User: The target is a bacterial Hedgehog N-terminal signalling domain-containing protein: MLRLKAGVKPKGMQPEILLAIIVARDVCQRLGKECVITSLTDGNHSKNSLHYKGKAVDLRTRDMERGEQAMYRDQMKDRLGDDYDVVLEEDHLHVEFDPK

The starting binder is an antibody Fv: VH: QVQLVESGGGVVRPGRSLRLSCAASGFTFSGSRLNWVRQAPGKGLEWVAYISPESFNIYYRDSVKGRFTISRDDSKNTLYLQMNSLRTEDTAVYYCAREGLTDSRYTGELYYIDVWGLGTTVTVSS VL: DIVMTQSPLSLSVTPGEPASISCRSSQSLSATGGLTFVDWYLQKPGHSPQLLIYLASNRASGVPDRFSGSGSGTEYTLKISRVEAEDVGVYYCMQNFKSPFTFGQGTKLEIK

Modelled complex:
Amino acid sequence: MLRLKAGVKPKGMQPEILLAIIVARDVCQRLGKECVITSLTDGNHSKNSLHYKGKAVDLRTRDMERGEQAMYRDQMKDRLGDDYDVVLEEDHLHVEFDPK
Amino acid sequence: QVQLVESGGGVVRPGRSLRLSCAASGFTFSGSRLNWVRQAPGKGLEWVAYISPESFNIYYRDSVKGRFTISRDDSKNTLYLQMNSLRTEDTAVYYCAREGLTDSRYTGELYYIDVWGLGTTVTVSS
Amino acid sequence: DIVMTQSPLSLSVTPGEPASISCRSSQSLSATGGLTFVDWYLQKPGHSPQLLIYLASNRASGVPDRFSGSGSGTEYTLKISRVEAEDVGVYYCMQNFKSPFTFGQGTKLEIK
């Protein structure tokens, strides 16, 4: 299942982030976890954040053990490839589209 | 130099309380992941509790849940363990322990205990 | 809880000879990216524990290259290629894959 946390705003999301969300939903299903989007274009991010350009998404990891979080990050990195930065942070997985 | 120094141990009767402190220096305390680990006399190591930066994540071993509280004061570079309703099986040396980050070969935040304190002794006896 | 089982629980080694310590987990500690969430610690007599190996196979800074770690899944090994007198102490494996984080029972290394 794919869900948005209350207050998350999808308006302005770029298609490349929609692809990342579809991949995230599949990865979470394989881990037996719910896929929850915790931020898109909303929230309080740095001024130049790719979130505000619709090029980033934050995904919930608080319900996951350390090993599951590592699996989530690694499978996302593997499936999305080098045009995406996948960063495991303390309470979420940050995914941004930043082609090189 | 990274340093962790525990204090607040002592001898107490069952049912009493103690507060352990761990004074830290030589690293950015506010960004660190911290643990308490204990060792009963003549026994092995036993993980007790974990606290993340900004206290976002806190974990306890089951035998101390509801009795012990881990906390941090980043302005004083100090980790705490409040131990209530102490039992004889809580008798141990208590270590403060810091987690380090993975090396550059792994992108992302992967952690392991890399620095241990000197330990402080807690004895719970009637 | 994930149980970590060490073997042997004590070991007596002639200086210069190799030593090997096994650790087995009650469930896999390996992630799909090849990461294995097992660390190894040494507690020398009268001292605090110190890190030797992290993520199954990576030597911590300052650890001599005679120490090596390997393994994946549920089986892990710490090897000392040539034991020295300073290697005396108790060796622990630890998992930090899933809370509660747990240690093995310890393996006491002694010099003959």

Where do they meet?

Reply: Target E90, in a loop, forms a salt bridge with VH R33 and hydrogen bonds with VH S52 and N57. On a target helix, R66 pairs with VH E99, while G67, A70 and M71 lie against VL aromatic residues. Numbering is sequential along each chain, and binder residues are marked VH or VL. Every structure and effect on binding here comes from computation rather than experiment.

User: Describe how VH R33→Y, which replaces the salt-bridge partner of target E90, binds compared with the start.

Reply: It is predicted to bind far more weakly, so the start remains the template, our best design so far. No reliable pose emerges, but losing the positive charge beside E90 and adding a bulky ring may both hurt.

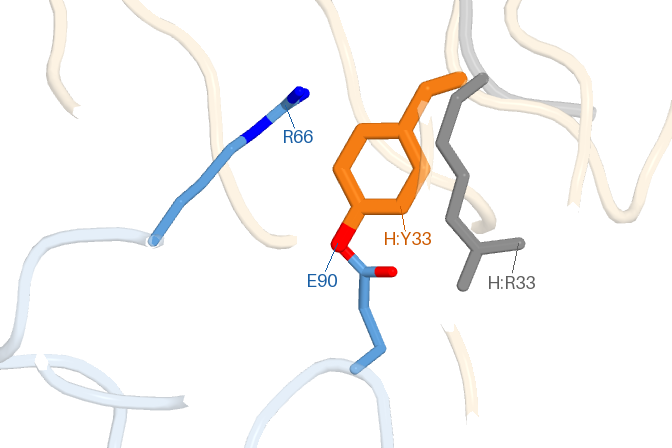
VH R33→Y overlaid on the template's pose, with the old side chain gray, the new one orange, and target R66 and E90 blue. Each close-up shows one of several predicted models, with close polar atoms joined by dashes; only those that persist from model to model count as bonds in the text.

User: What's the likely effect of VH F56→G with VL F101→L? The first phenylalanine's backbone hydrogen-bonds to target R62, and the second rests against target R66.

Reply: Likely a loss in binding. The pose is uncertain, and either a more flexible VH loop or reduced packing on R66 could be responsible.

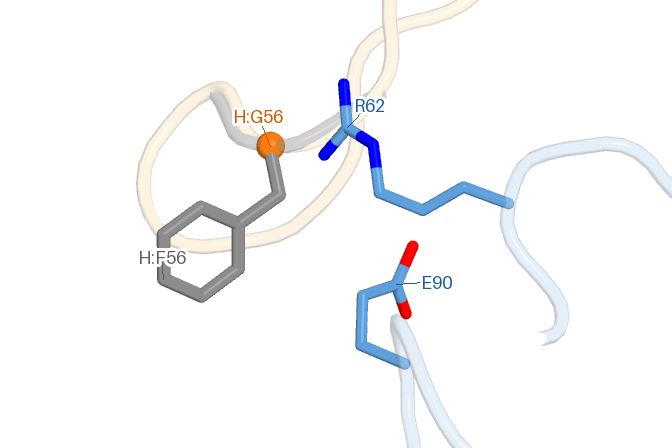
VH F56→G overlaid on the template's pose, near target R62 and E90.

User: Should VH Y50→D and F56→N with VL T32→L be considered a gain-of-binding variant?

Reply: VH Y50 grazes target R66 and E90, VH F56 bonds to target R62, and VL T32 skims target M71, D74 and Q75. No, the variant loses much of its predicted binding. Its placement is unclear, though an aspartate near E90 could be repelled.

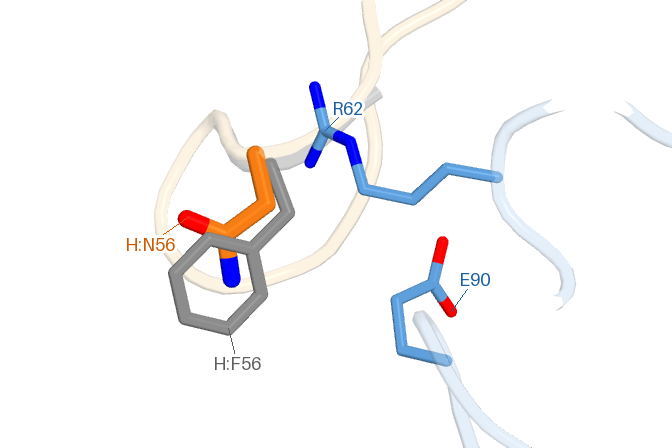
VH F56→N overlaid on the template's pose, beside target R62 and E90.

User: How does predicted affinity respond to VL T32→L, at the interface's edge, with VL S99→K? The serine hydrogen-bonds to target E65 through backbone and side chain.

Reply: Predicted affinity falls. Lysine might seem a natural partner for glutamate, but no dependable pose shows such a pair, and neither change can be blamed alone.

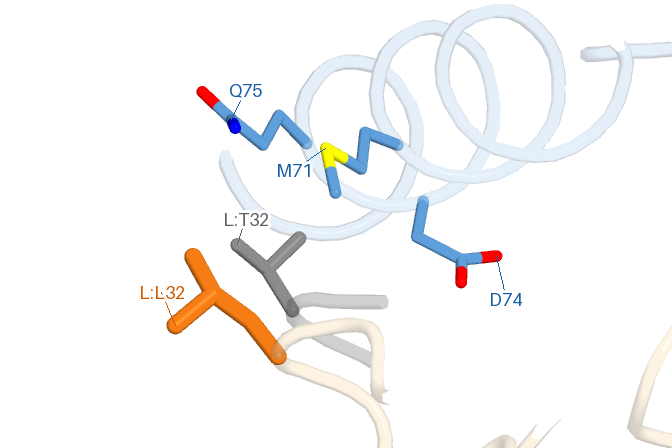
VL T32→L overlaid on the template's pose, near target M71, D74 and Q75.

User: VH N57 hydrogen-bonds to the backbone and side chain of target E90. Is VH N57→Y harmful or helpful?

Reply: Neither; it is predicted to be roughly neutral, and the template stays. Tyrosine lies against target R62 and bonds to its backbone, perhaps making up for the bonds surrendered. Target R73 also trades a hydrogen bond with VH T107 for a salt bridge with VH E109.

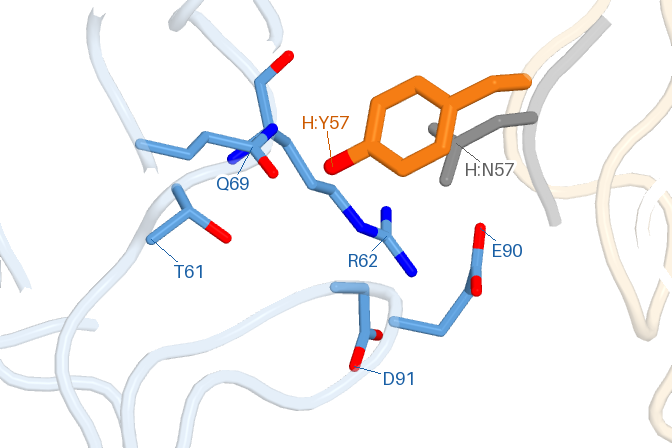
VH N57→Y among target T61, R62, Q69, E90 and D91.

User: Evaluate VH R33→H and T107→Q with VL S99→R. The old residues bond to target E90, R73 and E65, respectively.

Reply: There is no discernible effect on computed affinity, so none is kept. Both new VH residues make only glancing contact, while VL R99 forms a salt bridge with E65, albeit near the positive target R66. That bridge and new hydrogen bonds elsewhere may offset the lost E90 pairing.

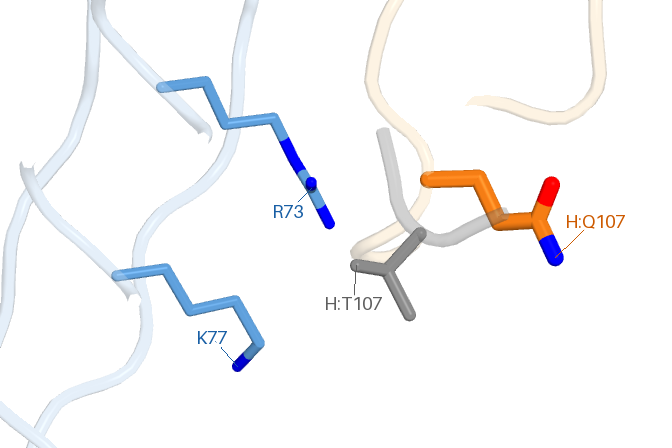
VH T107→Q near target R73 and K77.

User: How does VH N57→Q with VL N96→S bind compared with the template? The first asparagine bonds to target E90, and the second brushes target R66.

Reply: It is predicted to bind more tightly and becomes the template. The pose shifts, with VH Q57 lying against target R62 and D63 and bonding to the backbone of target D63 and M64. VH R33 adds a bond to the E90 backbone, while VL S96 stays marginal. Glutamine's longer reach may help, though the changes are not separated.

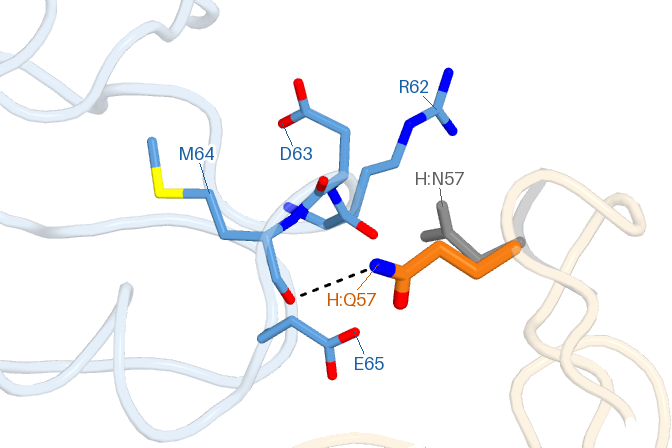
VH N57→Q with target R62, D63, M64 and E65, the old binder overlaid on the new pose.

User: What's the likely effect of VH R33→S and Y59→F? The arginine holds target E90, and the tyrosine now leans on target E65.

Reply: Likely a large loss in binding, with no trustworthy pose. Serine is short and uncharged, so it cannot replace the salt bridge, though the missing tyrosine hydroxyl could also matter.

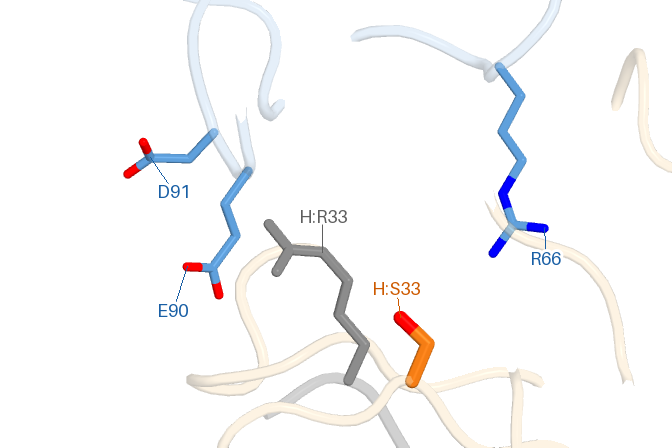
VH R33→S near target R66, E90 and D91.

User: Is VH Y111→R with VL F101→K a gain-of-binding variant? The tyrosine contacts target R66 and E90, bonding to the latter's backbone, while the phenylalanine now just grazes R66.

Reply: No, it is predicted to lose binding heavily. The geometry is unresolved, but added positive charges around R66 would plausibly repel it, and aromatic packing is sacrificed too.

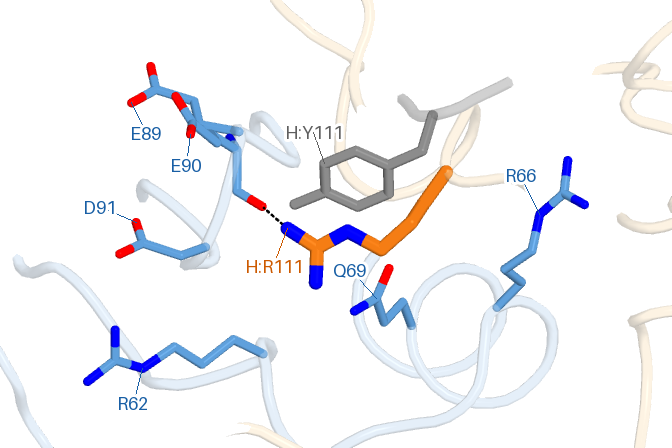
VH Y111→R among target R62, R66, Q69, E89, E90 and D91.

User: Describe what VH F56→L, Y59→F and Y106→R do to predicted affinity.

Reply: VH F56 rests on target R62 and D63, VH Y59 rests on target E65, and VH Y106 has no steady partner. Predicted affinity falls sharply, with no settled pose to explain why. VH Y59→F recurs in a large loss, but is never tested alone.

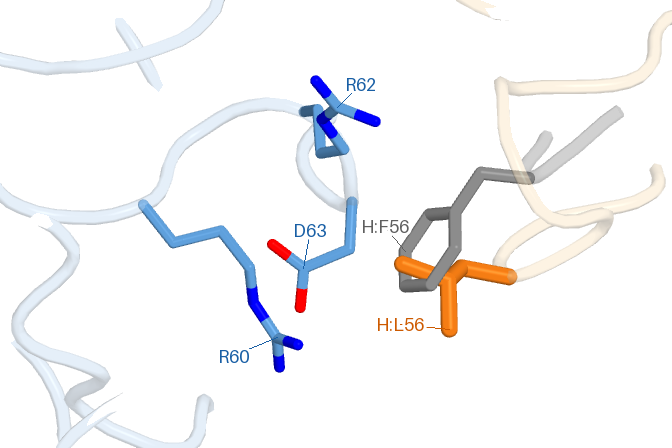
VH F56→L beside target R60, R62 and D63.

User: Is VH Q57→N with VL L35→Q harmful or helpful? The glutamine engages target R62 through M64, and the leucine touches target A70 and R73.

Reply: Neither; the prediction is roughly neutral, and the template stands. VH N57 bonds to the R62 backbone and VL Q35 to R73. Either the new VL bond compensates, or glutamine at VH 57 matters less than its contacts suggest.

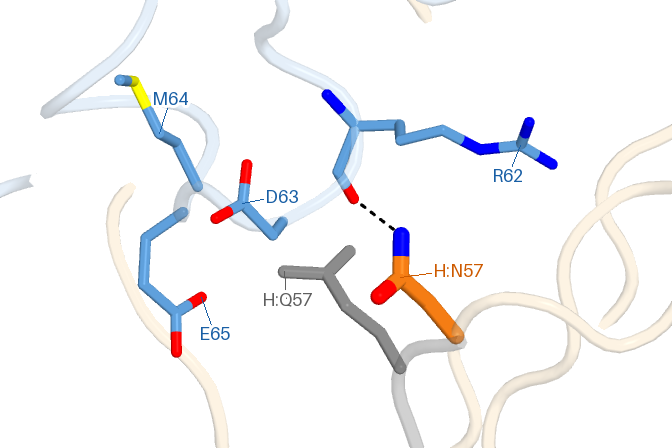
VH Q57→N near target R62, D63, M64 and E65.

User: Evaluate the effect on affinity of VL G33→N, F37→L and F101→R.

Reply: The VL G33 backbone bonds to target D74, VL F37 covers target R66 and A70, and VL F101 skims R66. Computed affinity decreases greatly, and the binder cannot be placed reliably. Lost aromatic packing, repulsion from R66 or strain from replacing glycine could each contribute.

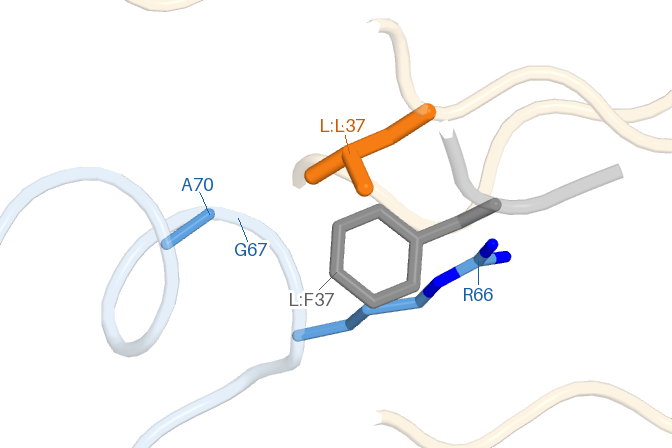
VL F37→L beside target R66, G67 and A70.

User: VH E109 pairs backbones with target L88, touches target E89, and bonds to the backbone of target E90 despite their like charges. How does VH E109→R compare with the template?

Reply: It is predicted to bind more tightly and is carried forward. Arginine keeps the L88 pairing and forms a salt bridge with E90, while VH R105 gains bridges to target D85 and E96. This single change probably works by turning repulsion into attraction on an acidic surface.

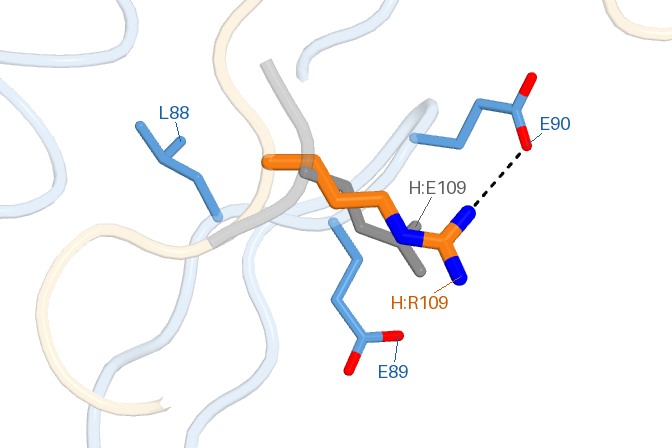
VH E109→R with target L88, E89 and E90.

User: What's the likely effect of VH P53→V, F56→I and Y106→P? In order, the old residues graze target E90, lie against target R62 and bond through the backbone to target R73.

Reply: Likely a gain in binding, making this the template. VH V53 sits against E90, while VH I56 and P106 preserve the earlier contacts. VH T107 pairs backbones with target L88, VH R109 moves its bridge to target E89, and VH Y111 bonds to E90. Proline may steady the loop along the target strand, but the credit belongs to the set.

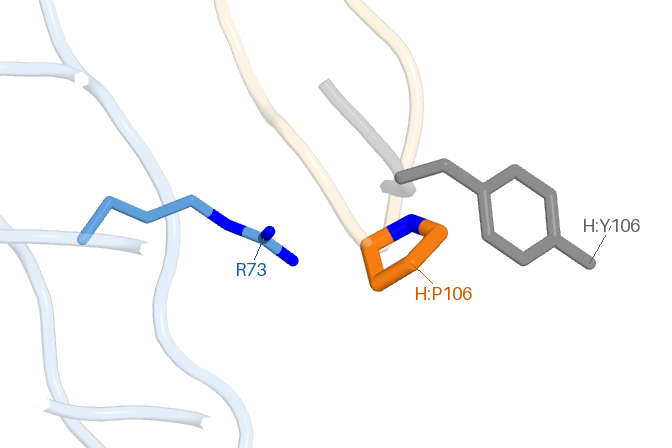
VH Y106→P beside target R73.

User: VH G108 has only faint contact with target V87 and L88. Should VH G108→L count as a gain of binding?

Reply: No, it loses predicted binding. Leucine reaches target R73 and other contacts appear, but VH R105 releases target D85 and V87, and VH R33 loses its bond to the target E90 backbone. The added bulk probably disturbs the loop's fit.

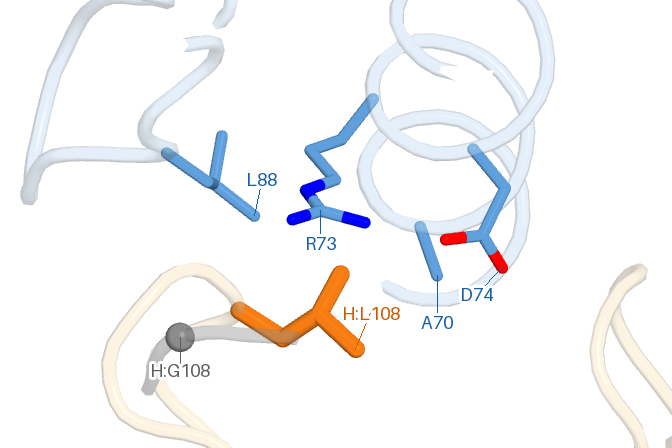
VH G108→L with target A70, R73, D74 and L88, the old binder overlaid on the new pose.

User: What happens to predicted affinity with VH L110→I and Y111→R plus VL S96→F? The leucine brushes target L88, the tyrosine bonds to target E90, and the serine brushes target R66.

Reply: Predicted affinity falls steeply. In a shifted pose, VH I110 meets L88, VL F96 meets R66, and VH R111 lies on E90 with its backbone bonded to R66. VH V53 leaves E90, and VH Q57 loses its bond to target R62. Crowding may displace the binder, and arginine at VH 111 again accompanies a large loss without being isolated.

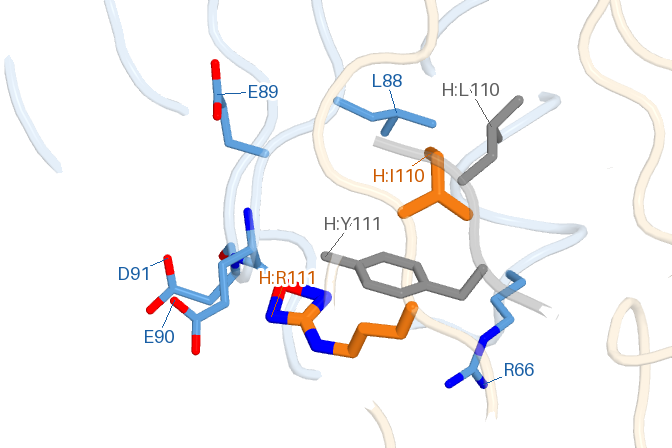
VH Y111→R and L110→I among target R66, L88, E89, E90 and D91.

User: VL A31 nestles against target A70 and M71. Is VL A31→H harmful or helpful?

Reply: Harmful, by prediction. Histidine retains that packing and adds a hydrogen bond to target D74, but VH R105 loses its bridges to target D85 and E96. The local gain seems to cost more elsewhere.

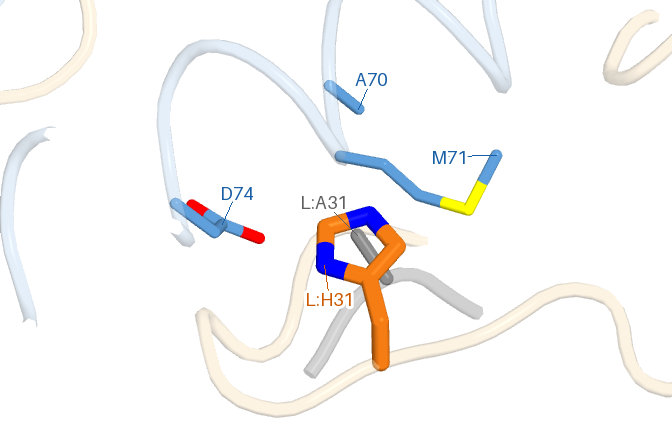
VL A31→H near target A70, M71 and D74.

User: Which design is best overall?

Reply: The template carrying VH P53→V, F56→I, N57→Q, Y106→P and E109→R with VL N96→S. Its interface is modelled with confidence, and it is predicted to bind far better than the start: VH: QVQLVESGGGVVRPGRSLRLSCAASGFTFSGSRLNWVRQAPGKGLEWVAYISVESIQIYYRDSVKGRFTISRDDSKNTLYLQMNSLRTEDTAVYYCAREGLTDSRPTGRLYYIDVWGLGTTVTVSS VL: DIVMTQSPLSLSVTPGEPASISCRSSQSLSATGGLTFVDWYLQKPGHSPQLLIYLASNRASGVPDRFSGSGSGTEYTLKISRVEAEDVGVYYCMQSFKSPFTFGQGTKLEIK

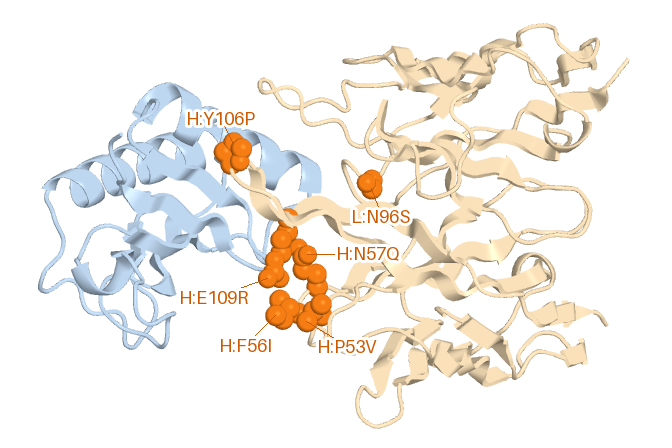
The final complex, with the target pale blue, the binder pale orange and side chains that differ from the start as orange spheres.

User: What does this target want from a binder?

Reply: The predictions favor positive side chains facing its acidic strands and loop: VH R33 at target E90, VH R109 at target E89, and VH R105 at target D85 and E96. They also favor a heavy-chain loop that pairs backbones with target L88, keeps glycine at VH 108 and offers VH Y111 to E90.

Around target R66, they favor the acidic VH E99 and the aromatic VL F37 and F101. Nearby, small VL A31 and aromatic VL F97 fit the helix, and VL S99 hydrogen-bonds to target E65. Branched hydrophobic residues at VH 53 and 56 with proline at VH 106 are favored as a group, while VH 57 accepts several hydrogen-bonding side chains.

The predictions argue against an acid at VH 109, bulk at VH 108 or VL 31, and giving up the VH R33 bridge without compensation. From combined changes only, they also discourage replacing aromatics near R66 with positive residues. A new contact is worth having only if it outweighs those it displaces.